# Mutating an antibody Fv against a polymerase nucleotidyl transferase domain

The target was a polymerase nucleotidyl transferase domain-containing protein from the Terrabacteria group, possibly just one domain of it. Its site comprised two helical stretches, adjoining loops and a little of one strand.

Target sequence: MIKGITDKEYKIIKDILKNYDAKFFAYGSRVKGDFSELSDLDILVKSEKNIIPELKILFDTSYLPYVVNFTNYNSIDKNFYNLIKNDLIEI

Starting Fv: VH: EVQLQQSGPELVKPGASVKVSCKASGYTRRGQGMYWVKQSHGKSLEWIGYIDHDDGVGSYNQKFKGKATLTVDKSSSTAFMHLNSLTSEDSAVYYCARYVKDKDDPGVYWGQGTSVTVSS VL: DIVLTQSPASLAVSLGQRATISCKASQSVSSYVIREFNWYQQKPGQPPKLLIYAASNLASAIPARFSGSGSGTDFTLNIHPVQEEDAATYYCQQTSGVMITFGGGTKLEIK

All structures and binding effects described here were computed, and none was measured. Binder residues carry the prefix H: (heavy chain) or L: (light chain) and are numbered sequentially along each chain, not by an antibody scheme. Target residues have no prefix. Each mutant was built from and compared with the template, the best design up to that point.

## H:Y50L + H:Y99V + L:E36D

This mutant was far inferior to the starting template by the score. H:Y50 in CDR-H2 had rested against I57 and D60, H:Y99 in CDR-H3 against T61, and L:E36 in CDR-L1 against Y63. Shortening all three may have removed too much contact surface, but the complex could not be modelled reliably enough to tell.

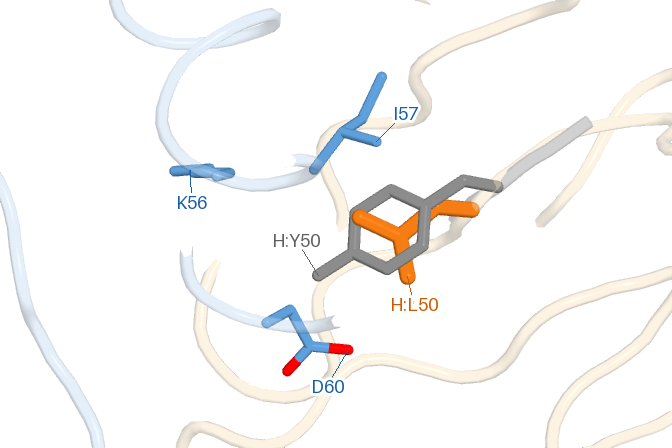
H:Y50L near K56, I57 and D60, with the old side chain gray, the new one orange and target residues blue, as in all close-ups. In every panel, a dashed line is a polar contact in that particular model; the discussion ignores those that don't recur across predictions.

## H:R30T + H:G33S + L:T95S + L:V98I

Weaker binding was predicted for this combination. In CDR-H1, H:T30 gave up the arginine's salt bridge to D40, and H:S33 gained hydrogen bonds to D60 while H:Y35 lost its own. In CDR-L3, L:I98 added contact with I57, but L:S95, lacking threonine's methyl group, no longer held T61. The losses apparently outweighed the gains.

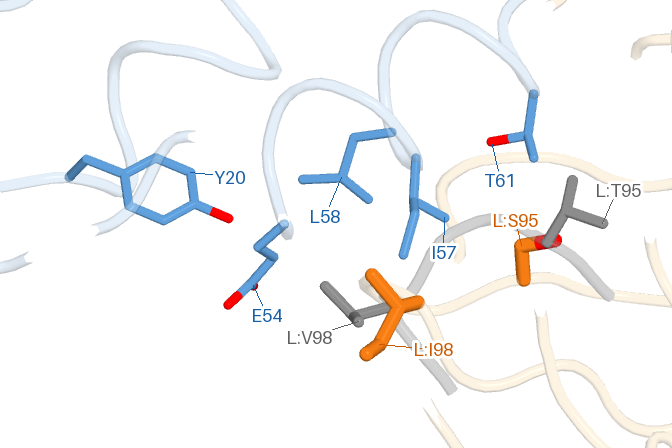
L:V98I and L:T95S near E54, I57, L58 and T61.

## H:K101Y + L:Y32D

The pair was predicted to bind much more weakly. H:K101 in CDR-H3 had hydrogen-bonded to the backbone of F59, D60 and S62, whereas tyrosine engaged only D60. A lysine amine can donate to several carbonyls at once, which a tyrosine hydroxyl cannot. L:D32 in CDR-L1 also lost the ring's packing against D15 and put an acid near that acidic residue.

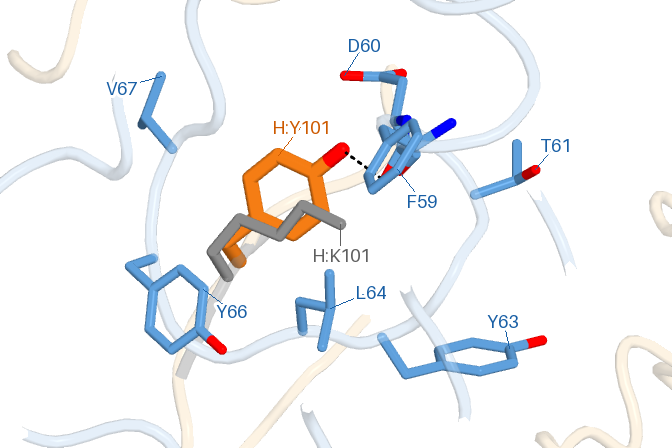
H:K101Y beside F59, D60, T61 and Y63.

## H:T28V + H:K103R

This mutant was superior by the score and became the template. In CDR-H3, H:R103 kept the lysine's contact with P65 and added salt bridges to E9 and E37, as suits arginine's broad guanidinium group. CDR-H1 position H:28 made no lasting target contact with either residue. The arginine was thus the likelier cause, though it was not tested alone.

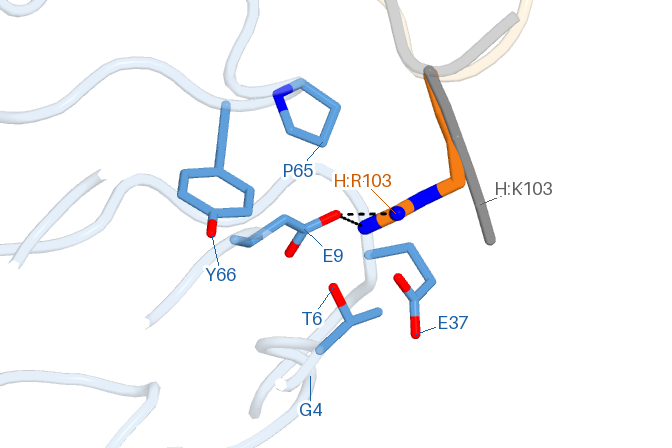
H:K103R near E9, E37 and P65.

## H:D52Y + H:K101M + H:D102G

Predicted binding fell sharply, and no trustworthy pose emerged. Tyrosine removed the charge with which H:D52 in CDR-H2 had paired with K56, and methionine lacked the amine that H:K101 had offered the target backbone. H:D102 had only grazed P65, although glycine could have loosened CDR-H3. Any of these might have contributed.

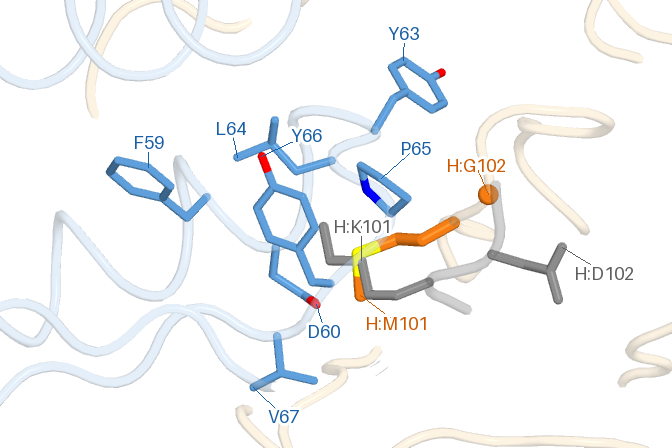
H:K101M and H:D102G near F59, D60, L64 and P65.

## H:D102T + H:P106A + L:V98P + L:I100V

By the score, this mutant was inferior. The CDR-H3 mutations changed little: H:T102 still brushed P65, and H:A106 still lay against Y63. In CDR-L3, L:P98 kept E54 but lost L58, while L:V100 withdrew from faint contacts with I57 and T61. Reduced hydrophobic cover over this helix was a plausible cause.

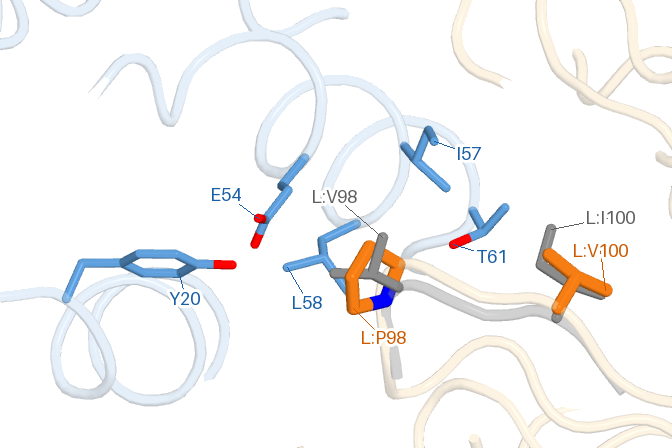
L:V98P and L:I100V near E54, I57, L58 and T61.

## H:D54R + H:D102S + H:P106Y + L:E36D

The score was essentially unchanged, so the template stayed. H:R54 in CDR-H2 gained a hydrogen bond to N69, and H:S102 remained peripheral. H:Y106 extended proline's Y63 contact to T61, hydrogen-bonding to its backbone. However, the shorter L:D36 lost S62, and H:K101 lost packing against D60 and Y66. These changes may have cancelled.

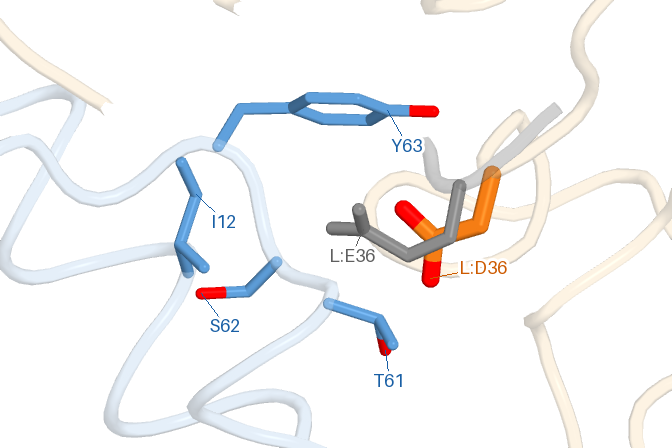
L:E36D near T61, S62 and Y63.

## H:Y50E + L:G97F

Much weaker binding was predicted here. H:E50 still reached I57, as tyrosine had, but placed a negative charge beside D60, which also lost its hydrogen bond from H:Y35. Repulsion probably contributed. L:F97 in CDR-L3, despite its bulk, touched L58 as lightly as glycine had.

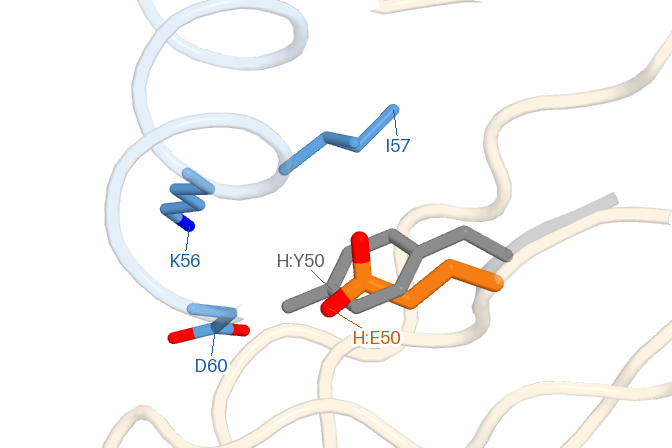
H:Y50E beside K56, I57 and D60.

## H:D102E + L:E36T + L:Y53D

This mutant scored about level with the template and was not adopted. H:E102 stayed at the fringe of P65, and L:T36 contacted T61 where glutamate had met S62. Framework residue L:D53 preserved the tyrosine's contact with Y63, suggesting that a ring was not essential there in this combination.

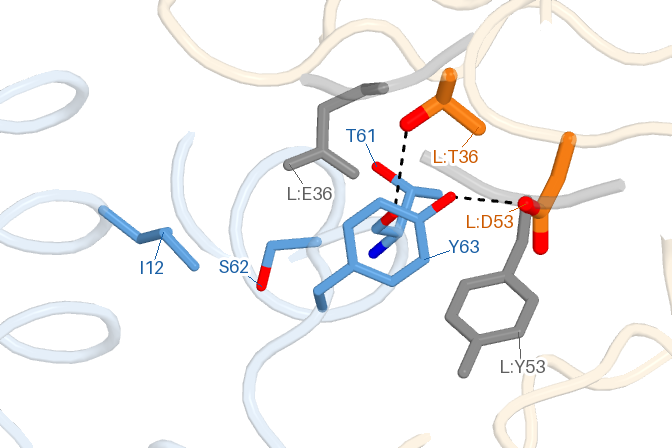
L:E36T and L:Y53D near T61, S62 and Y63.

## H:R30L + H:V57F + H:S59I + H:Y99E

The result was far inferior by the score. In CDR-H2, H:F57 firmed up a faint contact with P53, and H:I59 did so with P53 and I57. H:L30 merely skimmed V67, replacing an arginine with no stable contact in this template. H:E99, however, retained only T61 of the tyrosine's three partners, losing D60 and Y63. A carboxylate so near acidic D60 may have cost more than the new packing supplied.

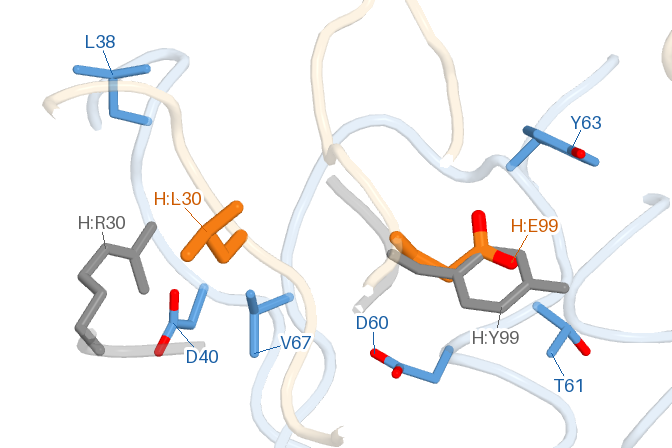
H:Y99E and H:R30L near D60, T61, Y63 and V67.

## H:Q32R + H:Y99I + L:Y32S + L:G97S

Tighter binding was predicted, making this the new template. In CDR-H1, glutamine had leaned on D60. H:R32 bonded to D60 through its own backbone, lay against V67 and hydrogen-bonded to N69, despite approaching the like-charged K56. H:I99 lost Y63 but kept D60 and T61. L:S32 gained a hydrogen bond to D15, where tyrosine had only grazed N19, while L:S97 stayed marginal at L58. The new polar contacts may have helped, but no mutation was isolated.

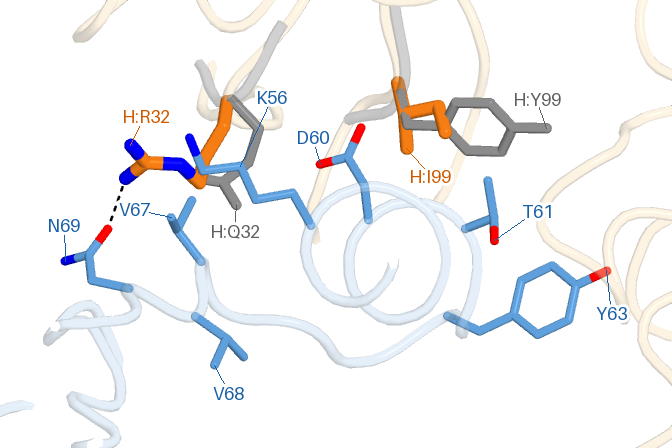
H:Q32R and H:Y99I near K56, D60, T61, V67 and N69.

## H:R30F + H:V57P

Predicted binding hardly moved, and the template was retained. H:F30 was as loosely associated with V67 as arginine had been, and neither valine nor proline at H:57 held the target. Both positions seemed tolerant because they contributed little to this template's interface.

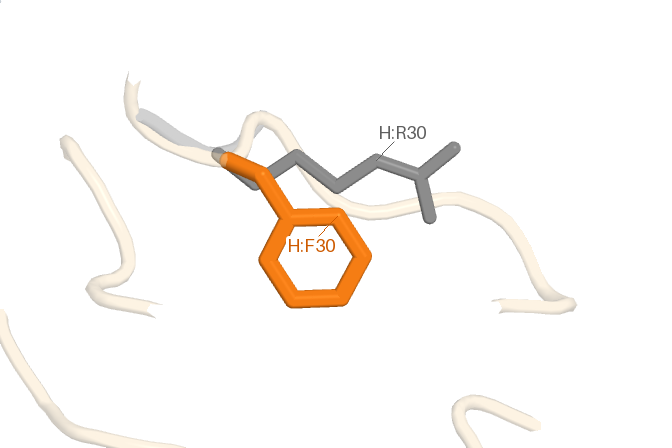
H:R30F, with no target residue close enough to be drawn.

## H:S59D + L:T95N

This pair proved far inferior by the score. Yet L:N95 added hydrogen bonds to T61 while keeping threonine's packing, and H:D59 met I57 more firmly than serine had. These contacts did not explain the drop. Burying an acid against hydrophobic I57 was one possible cause, and the loss of contacts elsewhere with K56, D60 and Y63 was another.

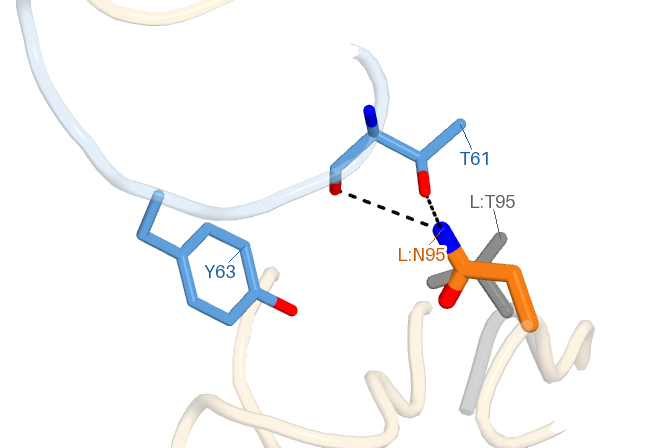
L:T95N beside T61 and Y63.

## H:Y35K + H:I99Q + H:K101F + L:A54V

The mutant was predicted to bind far more weakly. H:K35 formed a salt bridge with D60 but surrendered the tyrosine's packing against D60 and T61, and H:Q99 left those same residues for Y63. H:F101 touched D60, P65, Y66 and V67 but could not reproduce lysine's hydrogen bonds to the backbone. In CDR-L2, L:V54 lost alanine's backbone hydrogen bond to Y63. New packing and a salt bridge apparently could not replace this network.

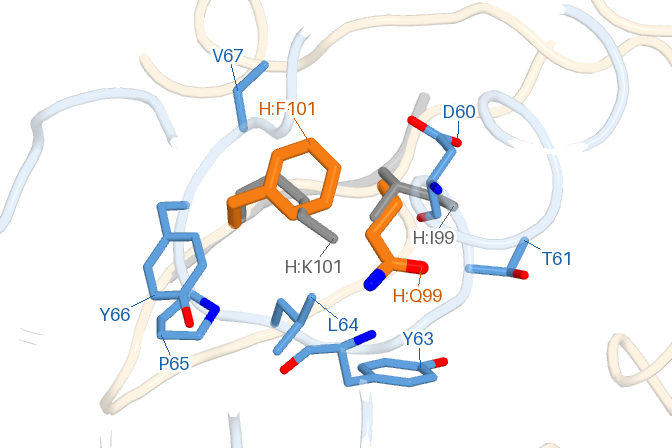
H:K101F and H:I99Q near D60, T61, Y63, P65 and Y66.

## H:P106Y + L:I34V + L:E36D

This combination was superior by the score and took over as the template. Proline at H:106 had by now lost touch with the target, whereas tyrosine covered T61 and Y63 and hydrogen-bonded to the T61 backbone. In CDR-L1, L:V34 contacted I12 instead of Y63, and L:D36 gave up a hydrogen bond to T61 and most of its Y63 contact. The smaller residues may have made room for the ring. H:P106Y and L:E36D had earlier appeared together without a gain, so any benefit seemed to depend on their surroundings.

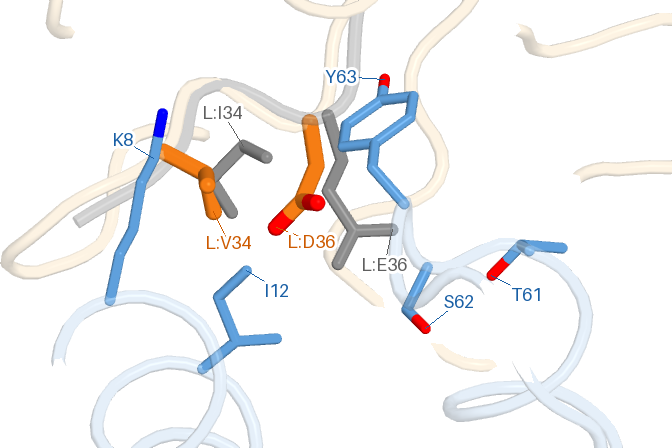
L:I34V and L:E36D near I12, T61 and Y63.

## H:R32N + H:I99Y + H:Y106I + L:S96N

Binding was predicted to weaken. H:N32 exchanged arginine's contacts with V67 and N69 for a hydrogen bond to the V68 backbone. H:Y99 added Y63 to its T61 contact, but H:I106, lacking the ring and hydroxyl, lost T61. L:N96 in CDR-L3, like serine, scarcely reached L58. The losses at H:32 and H:106 offered the simplest explanation.

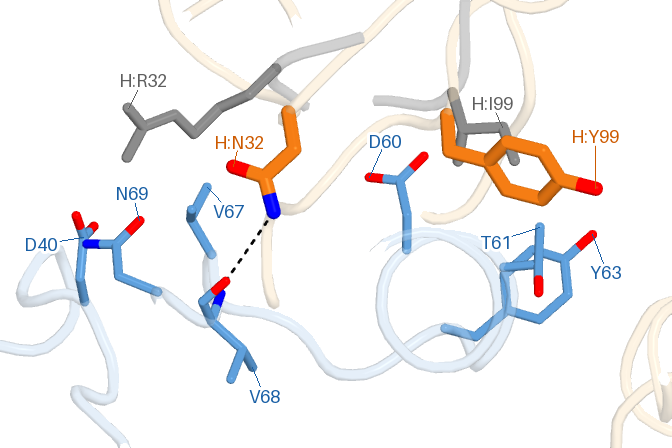
H:R32N and H:I99Y near T61, Y63, V67, V68 and N69.

## What the predictions favored

The best design carried H:T28V + H:Q32R + H:Y99I + H:K103R + H:P106Y + L:Y32S + L:I34V + L:E36D + L:G97S. It was far superior to the start by the score, and its interface was modelled with confidence.

Final Fv: VH: EVQLQQSGPELVKPGASVKVSCKASGYVRRGRGMYWVKQSHGKSLEWIGYIDHDDGVGSYNQKFKGKATLTVDKSSSTAFMHLNSLTSEDSAVYYCARIVKDRDDYGVYWGQGTSVTVSS VL: DIVLTQSPASLAVSLGQRATISCKASQSVSSSVVRDFNWYQQKPGQPPKLLIYAASNLASAIPARFSGSGSGTDFTLNIHPVQEEDAATYYCQQTSSVMITFGGGTKLEIK

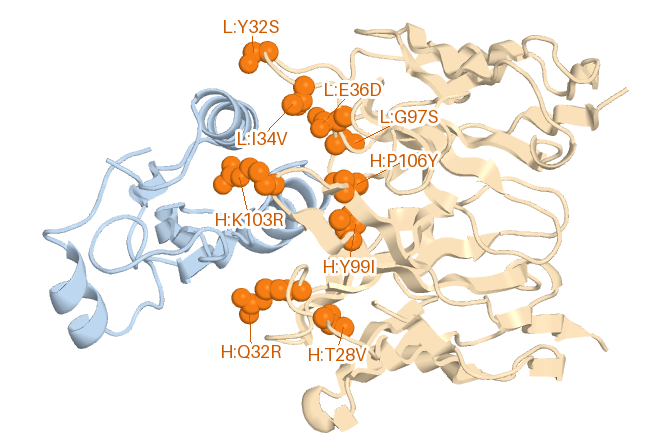
The final complex, with the target pale blue, the binder pale orange and side chains that differ from the start shown as orange spheres.

The modelled interface centred on F59 through Y63. The predictions favored lysine at H:101 to bond to that backbone, and tyrosines at H:35, H:50 and H:106 to cover I57, D60, T61 and Y63. Isoleucine at H:99 and threonine at L:95 fitted against T61, valine at L:98 covered I57 and L58, and L:N38 and the L:A54 backbone hydrogen-bonded to Y63.

Around this core, they favored complementary partners: aspartates at H:52 and H:55 for K56, arginine at H:103 for E9 and E37, arginine at H:32 for V67 and N69, serines at L:31 and L:32 for D15, and valines at L:33 and L:34 for I12.

Because mutations always came in groups, these preferences remained inferences. The predictions argued against replacing H:K101, H:Y50 or L:T95, thinning the packing over L58, and placing acids at H:50, H:59, H:99 or L:32, close to the target's own acids or its hydrophobic surface.